Reading a nanobody interface with a mycobacterial sigma factor domain protein

The target is an RNA polymerase sigma factor 70 region 4 type 2 domain-containing protein from Mycobacteriaceae: MTTDDHARLSSASPTTPPGVAPNRARVATALAHLSTDHRALLRRAVYDGWSTTQIAADLQIAENTVKAQLHYALRTLQQTLRDMGTVL

The starting binder is a 120-residue nanobody: QVQLQESGGGLVQAGGSLRLSCAASGSISNIIYNGWYRQAPGKQRELLASIYKFGGTEYADSVKDRFTISRDNAKNTVYLQINSLKPEDTAVYYCNSESLVLFEDVFAYWGQGTQVTVSS

The two are predicted to dock like this:
């Protein structure tokens, strides 16, 4: 079942509708569209607990450059997911 | 699970300002994006402003001179400052958040909406 915006980024009722599996496949595809470097930055910043300051020091680049690359990565992920929501 | 609660709407005269708030609770550490949207009767929902986890912001061209999105991480609250309001800005305003869970899934959550009415 194709759900509304919850499978595509909207709120849903407390009871979870079927449809999570198709969303997961689309999310995996969208993550795969990111470069290896952008995926690694997101994992470090979102899940490994690194601050943008720590990443910048480790990579020896400006913190604003790290923020810009993370921003680009997140925007790309989101845009890819939104574009995929019209392809069925 | 993320719950979003919007506030700050109301009736305002043209030229006036409001600050809309969107307070988040629940599993907020996975939020990577917040957005503000609006929907007027008979129209499609319109994205107005976005703020990403690491600070980047983006605006719809129609509002970029008058609206400002910001976030207070200590309060887990996203704001939309809406200035120089026009009757055409009358709509229900919605906030949303997107969470990236387990680096595998993205979930969206929406607030209930807050009415903004701009009188001429």

The site is largely helical. The binder's CDR1 and CDR2 cover a stretch including target H71, L74, R75 and Q78, while CDR3 reaches target R24, V27, L31 and Y47. Numbering is sequential along each chain, with no antibody scheme applied. All structures and binding effects here are calculated, and none is measured. Each variant carries mutations in the binder and is compared with the template, the best design up to that point.

1. What does E58H do in CDR2? Prediction: Computed binding goes down. E58 forms a hydrogen bond with target H71 and a salt bridge with target R75. Histidine hydrogen-bonds to both, but the charge pairing disappears and the binder repositions. A mostly neutral ring is probably a poorer partner for arginine than a carboxylate is.

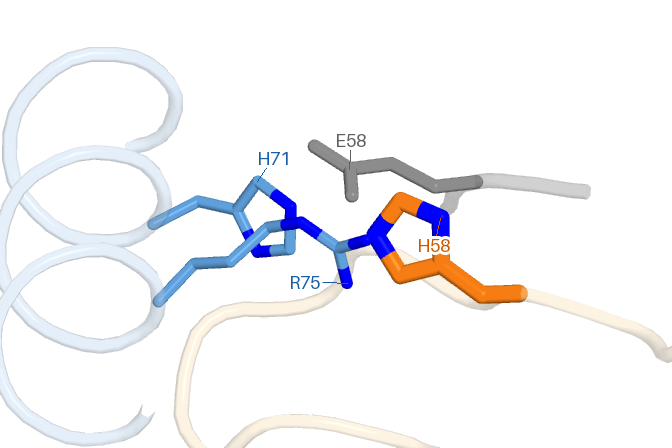
E58H beside target H71 and R75, with the old side chain gray, the new one orange and target residues blue. The close-ups each come from a single predicted structure, whose polar contacts are dashed; the description keeps to bonds found in a majority of the models.

2. How does Y52I, also in CDR2, compare? Prediction: It scores far below the template. Y52 lies against target H71, L74 and R75 and hydrogen-bonds to target Q78. Isoleucine keeps only the H71 and L74 contacts, in an altered pose. It likely lacks the reach of the ring, and it has no hydroxyl to offer.

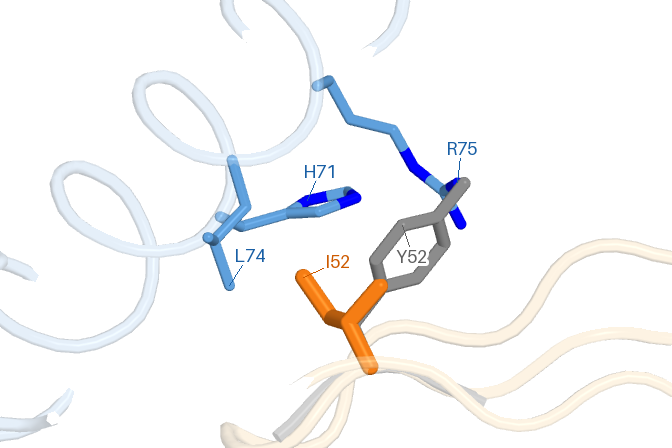
Y52I near target H71, L74 and R75, with the old binder overlaid on the new pose.

3. What follows from N30K+G56A+L100R+D105G, spread across the CDRs? Prediction: This variant is much less likely to bind, by the model. In the template, binder N30 and G56 graze target Y47 and H71 respectively, the L100 backbone hydrogen-bonds to target Y47, and D105 pairs with target R24. The variant cannot be placed reliably, so neither its contacts nor the responsible mutation can be identified.

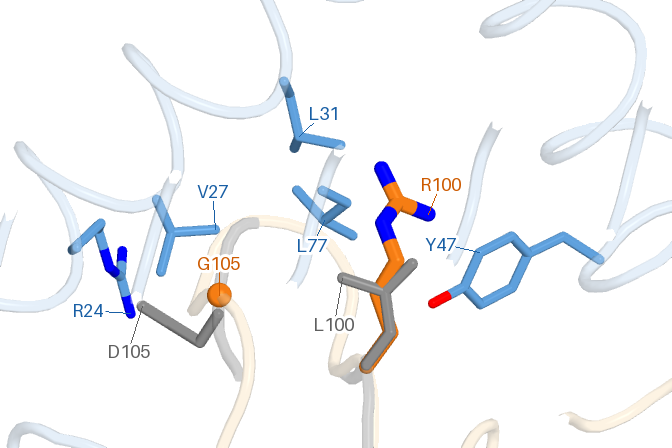
L100R+D105G overlaid on the earlier pose, near target R24, V27, L31, Y47 and L77.

4. And Y33R+E58N+L100W+F107Y, likewise across the CDRs? Prediction: It comes out far behind, with no dependable binding position. The mutations replace the ring that meets target Q78, remove the acid paired with target R75, and enlarge binder positions 100 and 107. Their separate effects remain unknown.

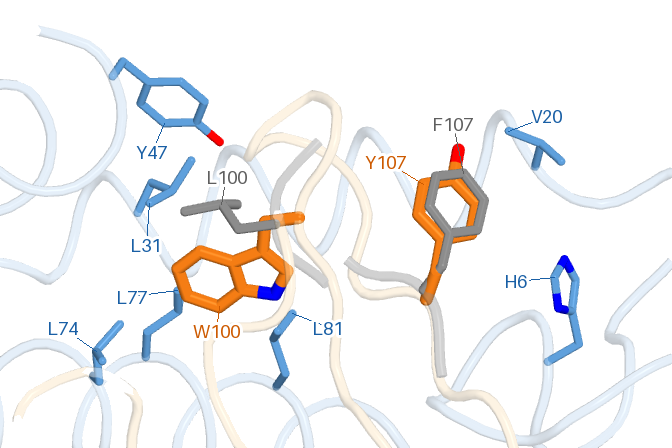
L100W+F107Y overlaid on the earlier pose, near target residues including Y47, L74, L77 and L81.

5. What is the effect of D105I in CDR3? Prediction: The modelled interface improves, and this variant becomes the template. Aspartate's salt bridge with target R24 is gone, but isoleucine still rests against that residue as the binder settles differently. Arginine has a hydrocarbon stem as well as a charged tip, so a nonpolar neighbor may suit it, especially with binder E104 available to pair with the charge.

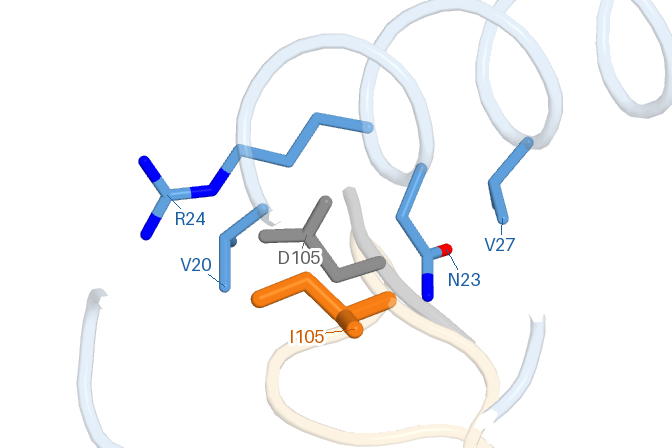
D105I among target V20, N23, R24 and V27.

6. Where does A108S, late in CDR3, leave the design? Prediction: About level with the template, which is retained. Alanine only brushes target L9 and S10, and serine makes no lasting contact. There seems to be little at stake at this edge.

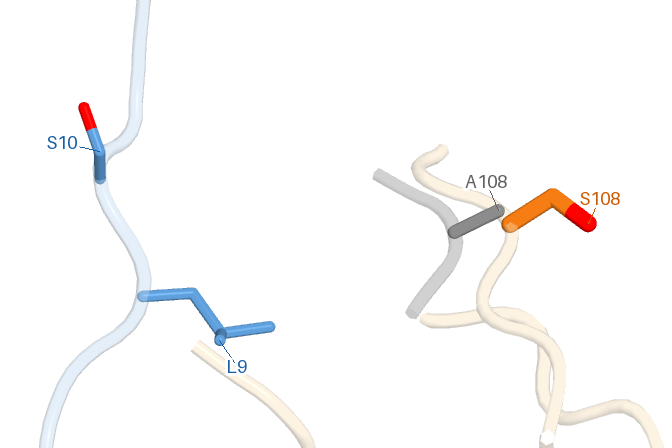
A108S near target L9 and S10.

7. What about F107Y, next door? Prediction: Computed binding is essentially unchanged, and the mutation is not kept. F107 has no regular partner on the target, and tyrosine just grazes target V20. Binder E98 and A108 gain contact with target L88, without evident benefit.

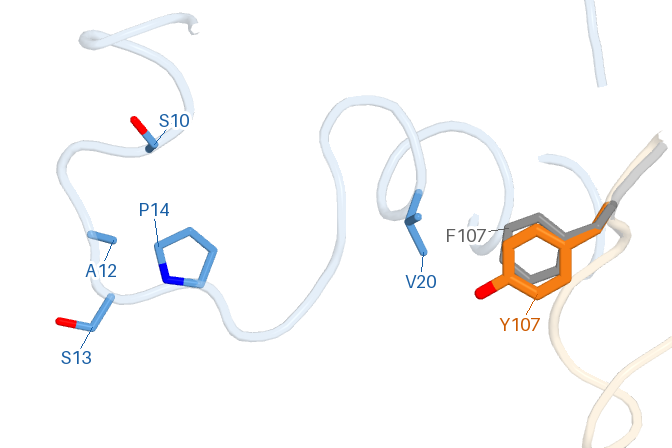
F107Y near target S10, A12, S13, P14 and V20.

8. How does Y52I behave with I105 in place? Prediction: The modelled interface deteriorates sharply. Tyrosine here touches target H71, L74, R75 and Q78 and hydrogen-bonds to Q78, whereas the isoleucine variant finds no trustworthy placement. The same result on both templates suggests that Y52 anchors CDR2.

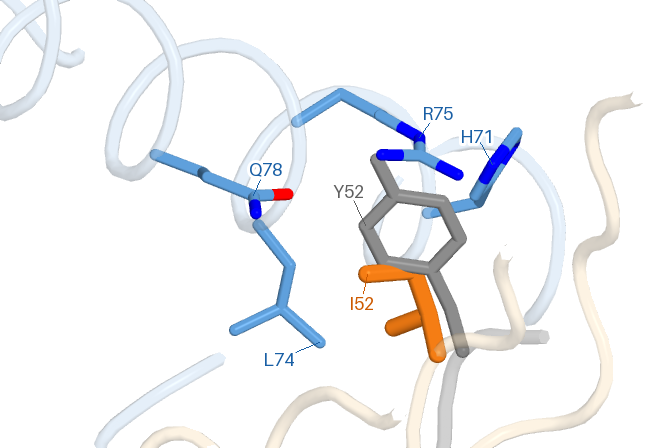
Y52I with target H71, L74, R75 and Q78.

9. What does V106Y bring to CDR3? Prediction: It comes out ahead and becomes the template. Valine contacts target V27 and L81, and its backbone hydrogen-bonds to target N23. Tyrosine keeps that bond and the L81 contact but leaves V27 as the binder adjusts. A broad ring may cover the leucine better, though the contacts alone do not explain the gain.

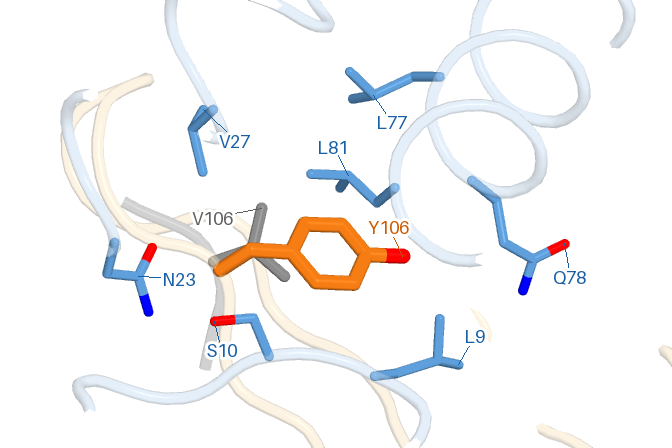
V106Y among target residues including N23, V27, L77, Q78 and L81.

10. How does I32W+Y33E+F54L+Y106Q, involving every CDR, fare? Prediction: Computed binding goes down steeply, and the complex has no reliable arrangement. In the template, binder I32 and F54 share target V46 and L74, with F54 also reaching target A45, T52 and L70. Binder Y33 meets target Q78, and Y106 meets target L81. Reshaping so much nonpolar and aromatic surface plausibly spoils the fit, but no mutation is isolated.

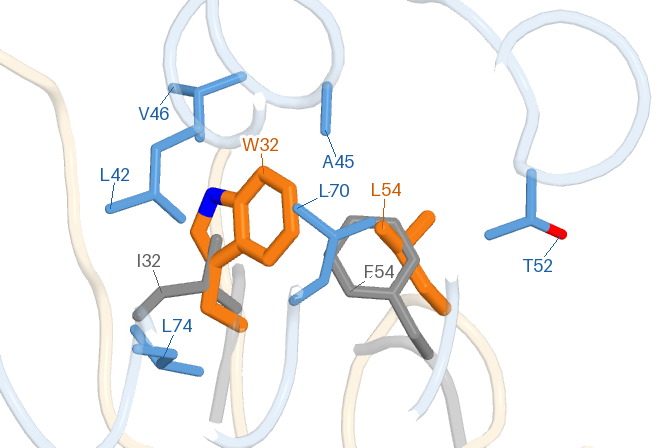
F54L and I32W near target L42, A45, V46, T52, L70 and L74.

11. What comes of Y52L+E58Q+E98W+L100F in CDR2 and CDR3? Prediction: The variant scores well below the template. In a changed pose, binder W98 gains contact with target L81 and L88, and F100 sits more firmly against target V46 and L77. However, positions 52 and 98 lose their hydrogen bonds to target Q78, while 58 and 98 lose salt bridges to target R75 and R82. The added nonpolar contact apparently cannot compensate, although the loss belongs to the set as a whole.

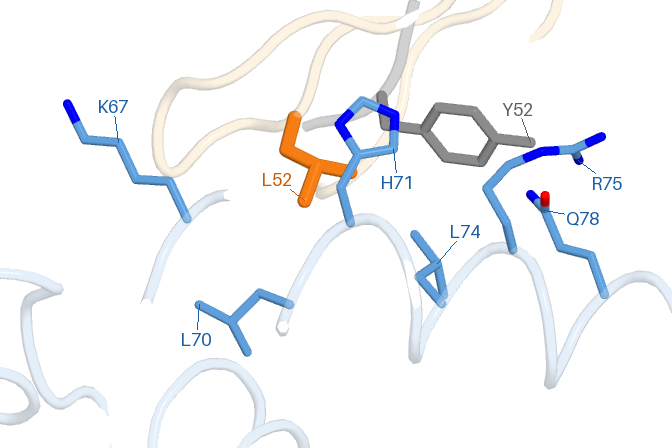
Y52L near target K67, L70, H71, L74, R75 and Q78.

12. What does A108S do alongside Y106? Prediction: The modelled interface holds roughly steady, and the template stays. Alanine's faint contact, now with target L88, disappears with serine. The binder moves, and its F54 exchanges target T52 for L42, to little net effect.

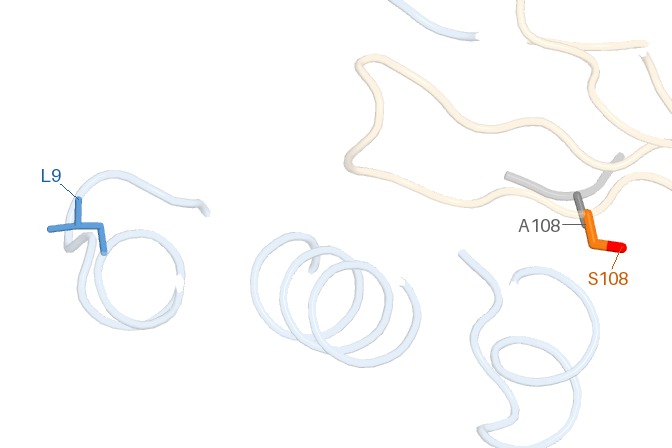
A108S near target L9.

13. How does Y106R in CDR3 compare? Prediction: It is far less likely to bind, by the model. Arginine loses tyrosine's contact with target L81 and the backbone bond to target N23, which it now only skims. The binder is displaced, breaking the bond from its E58 to target H71 and the salt bridge from its E104 to target R24. A positive charge probably suits this leucine surface less well than valine or tyrosine does.

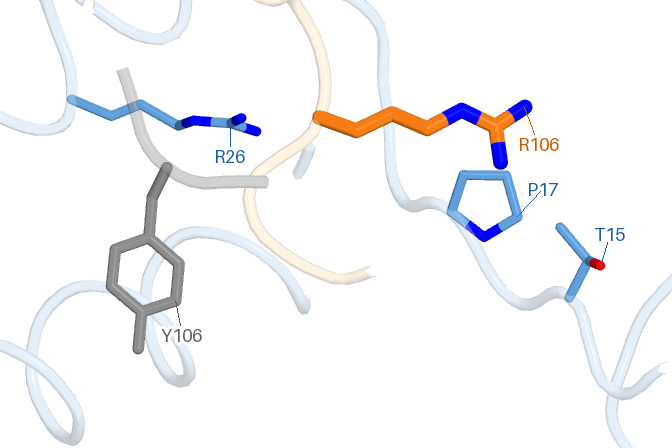
Y106R near target T15, P17 and R26, with the old binder overlaid on the new pose.

14. What happens with L100T in CDR3? Prediction: Computed binding goes down a long way. Leucine lightly touches target V27, V46 and L77, and the shorter, more polar threonine holds none of these. Binder F103 gains target L77 but leaves target R39 and R43. Such light contacts hardly explain so large a loss, so leucine may also help shape the loop.

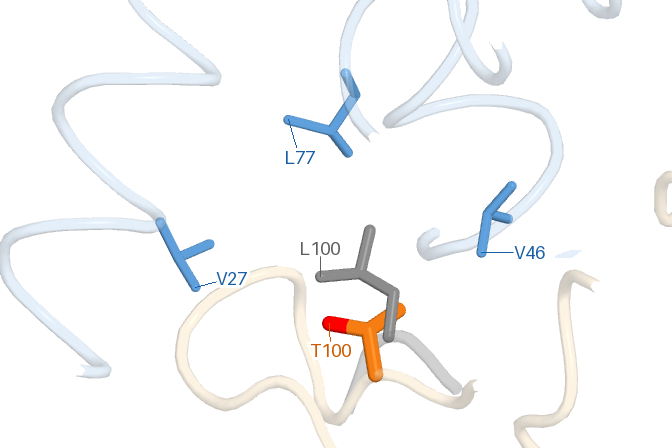
L100T near target V27, V46 and L77.

15. And Y33D in CDR1? Prediction: This variant comes out behind. Aspartate replaces the ring's contact against target Q78 with a hydrogen bond, while binder E98 loses its salt bridge to target R82. The new bond is apparently worth less than the packing and charge pairing given up.

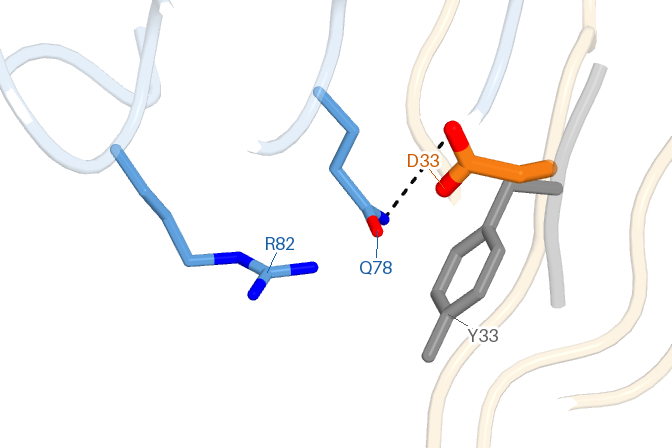
Y33D near target Q78 and R82.

16. What is the effect of F107L in CDR3? Prediction: It scores about the same as the template and is not carried forward. Phenylalanine has no persistent target contact, and leucine merely brushes target N23, while binder E104 adds contact with target R24. As with F107Y, the position seems tolerant because it is peripheral.

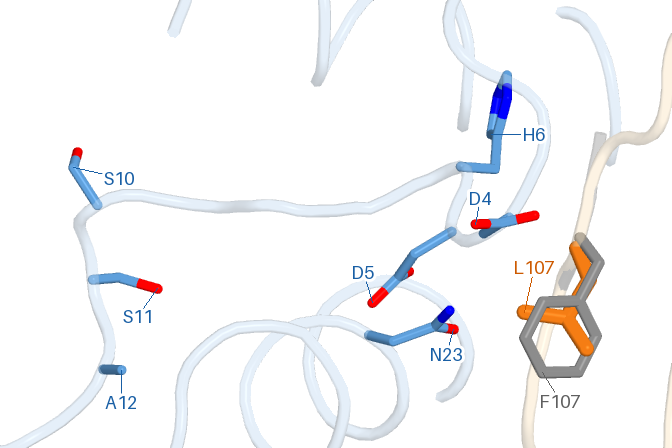
F107L near target residues including H6, S10, A12 and N23.

17. How does N30G+N34T+E98Q+I105Y, in CDR1 and CDR3, fare? Prediction: The modelled interface improves, making this the template. Binder positions 30 and 34 have no stable target contact before or after. Q98 keeps the hydrogen bond to target Q78 and gains target L88, but gives up the salt bridge to target R82, which also loses its bond to binder Y37. Y105 spans target V20 and R24, where isoleucine by now touches only V20, and binder Y106 gains target L77. Broader packing may outweigh the lost polar bonds, but no single mutation can be credited.

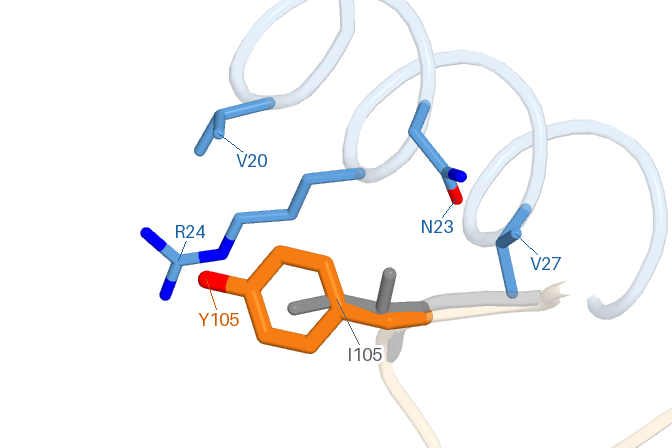
I105Y among target V20, N23, R24 and V27.

18. What does Y105F do in CDR3? Prediction: Computed binding hardly moves, and tyrosine is retained. Both rings lie against target V20 and R24, which suggests that the hydroxyl contributes little.

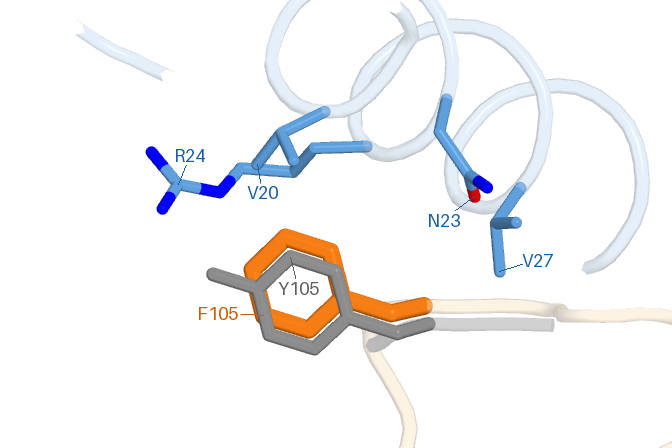
Y105F among target V20, N23, R24 and V27.

The best design is variant 17, which differs from the start by N30G+N34T+E98Q+D105Y+V106Y. It comes out far ahead of the start in the prediction, with a confidently modelled interface.

Its sequence is: QVQLQESGGGLVQAGGSLRLSCAASGSISGIIYTGWYRQAPGKQRELLASIYKFGGTEYADSVKDRFTISRDNAKNTVYLQINSLKPEDTAVYYCNSQSLVLFEYYFAYWGQGTQVTVSS

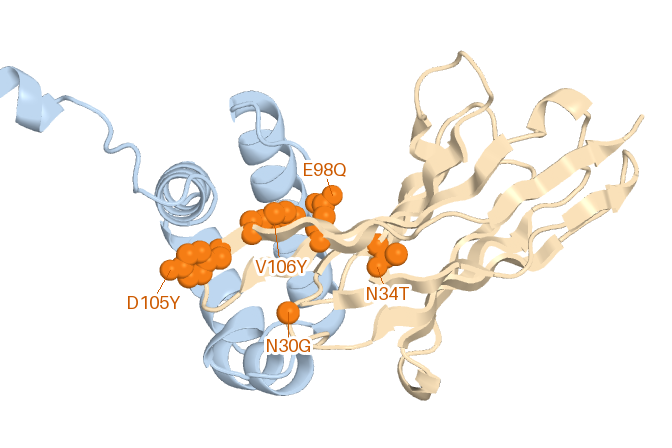
The final complex, with the target pale blue, the binder pale orange and side chains that differ from the start as orange spheres.

What does this target want from a binder? In CDR1 and CDR2, the predictions favor tyrosine at 52, spanning target H71 to Q78, an acid at 58 opposite target R75, and a ring at 33 against target Q78. Binder F54 covers the nonpolar patch around target V46, L70 and L74, though it is never mutated alone.

In CDR3, the predictions favor leucine at 100, a nonpolar or aromatic side chain at 105 by target V20 and R24, and tyrosine at 106 against target L81. The final model also relies on binder F103 among target L31, L42 and Y47, E104 paired with target R24, and Q98 hydrogen-bonded to target Q78, none tested in isolation. Positions 107 and 108 tolerate the substitutions tried.

The changes to avoid, by the model, are a shorter aliphatic residue at 52, histidine at 58, aspartate at 33, threonine at 100 and arginine at 106.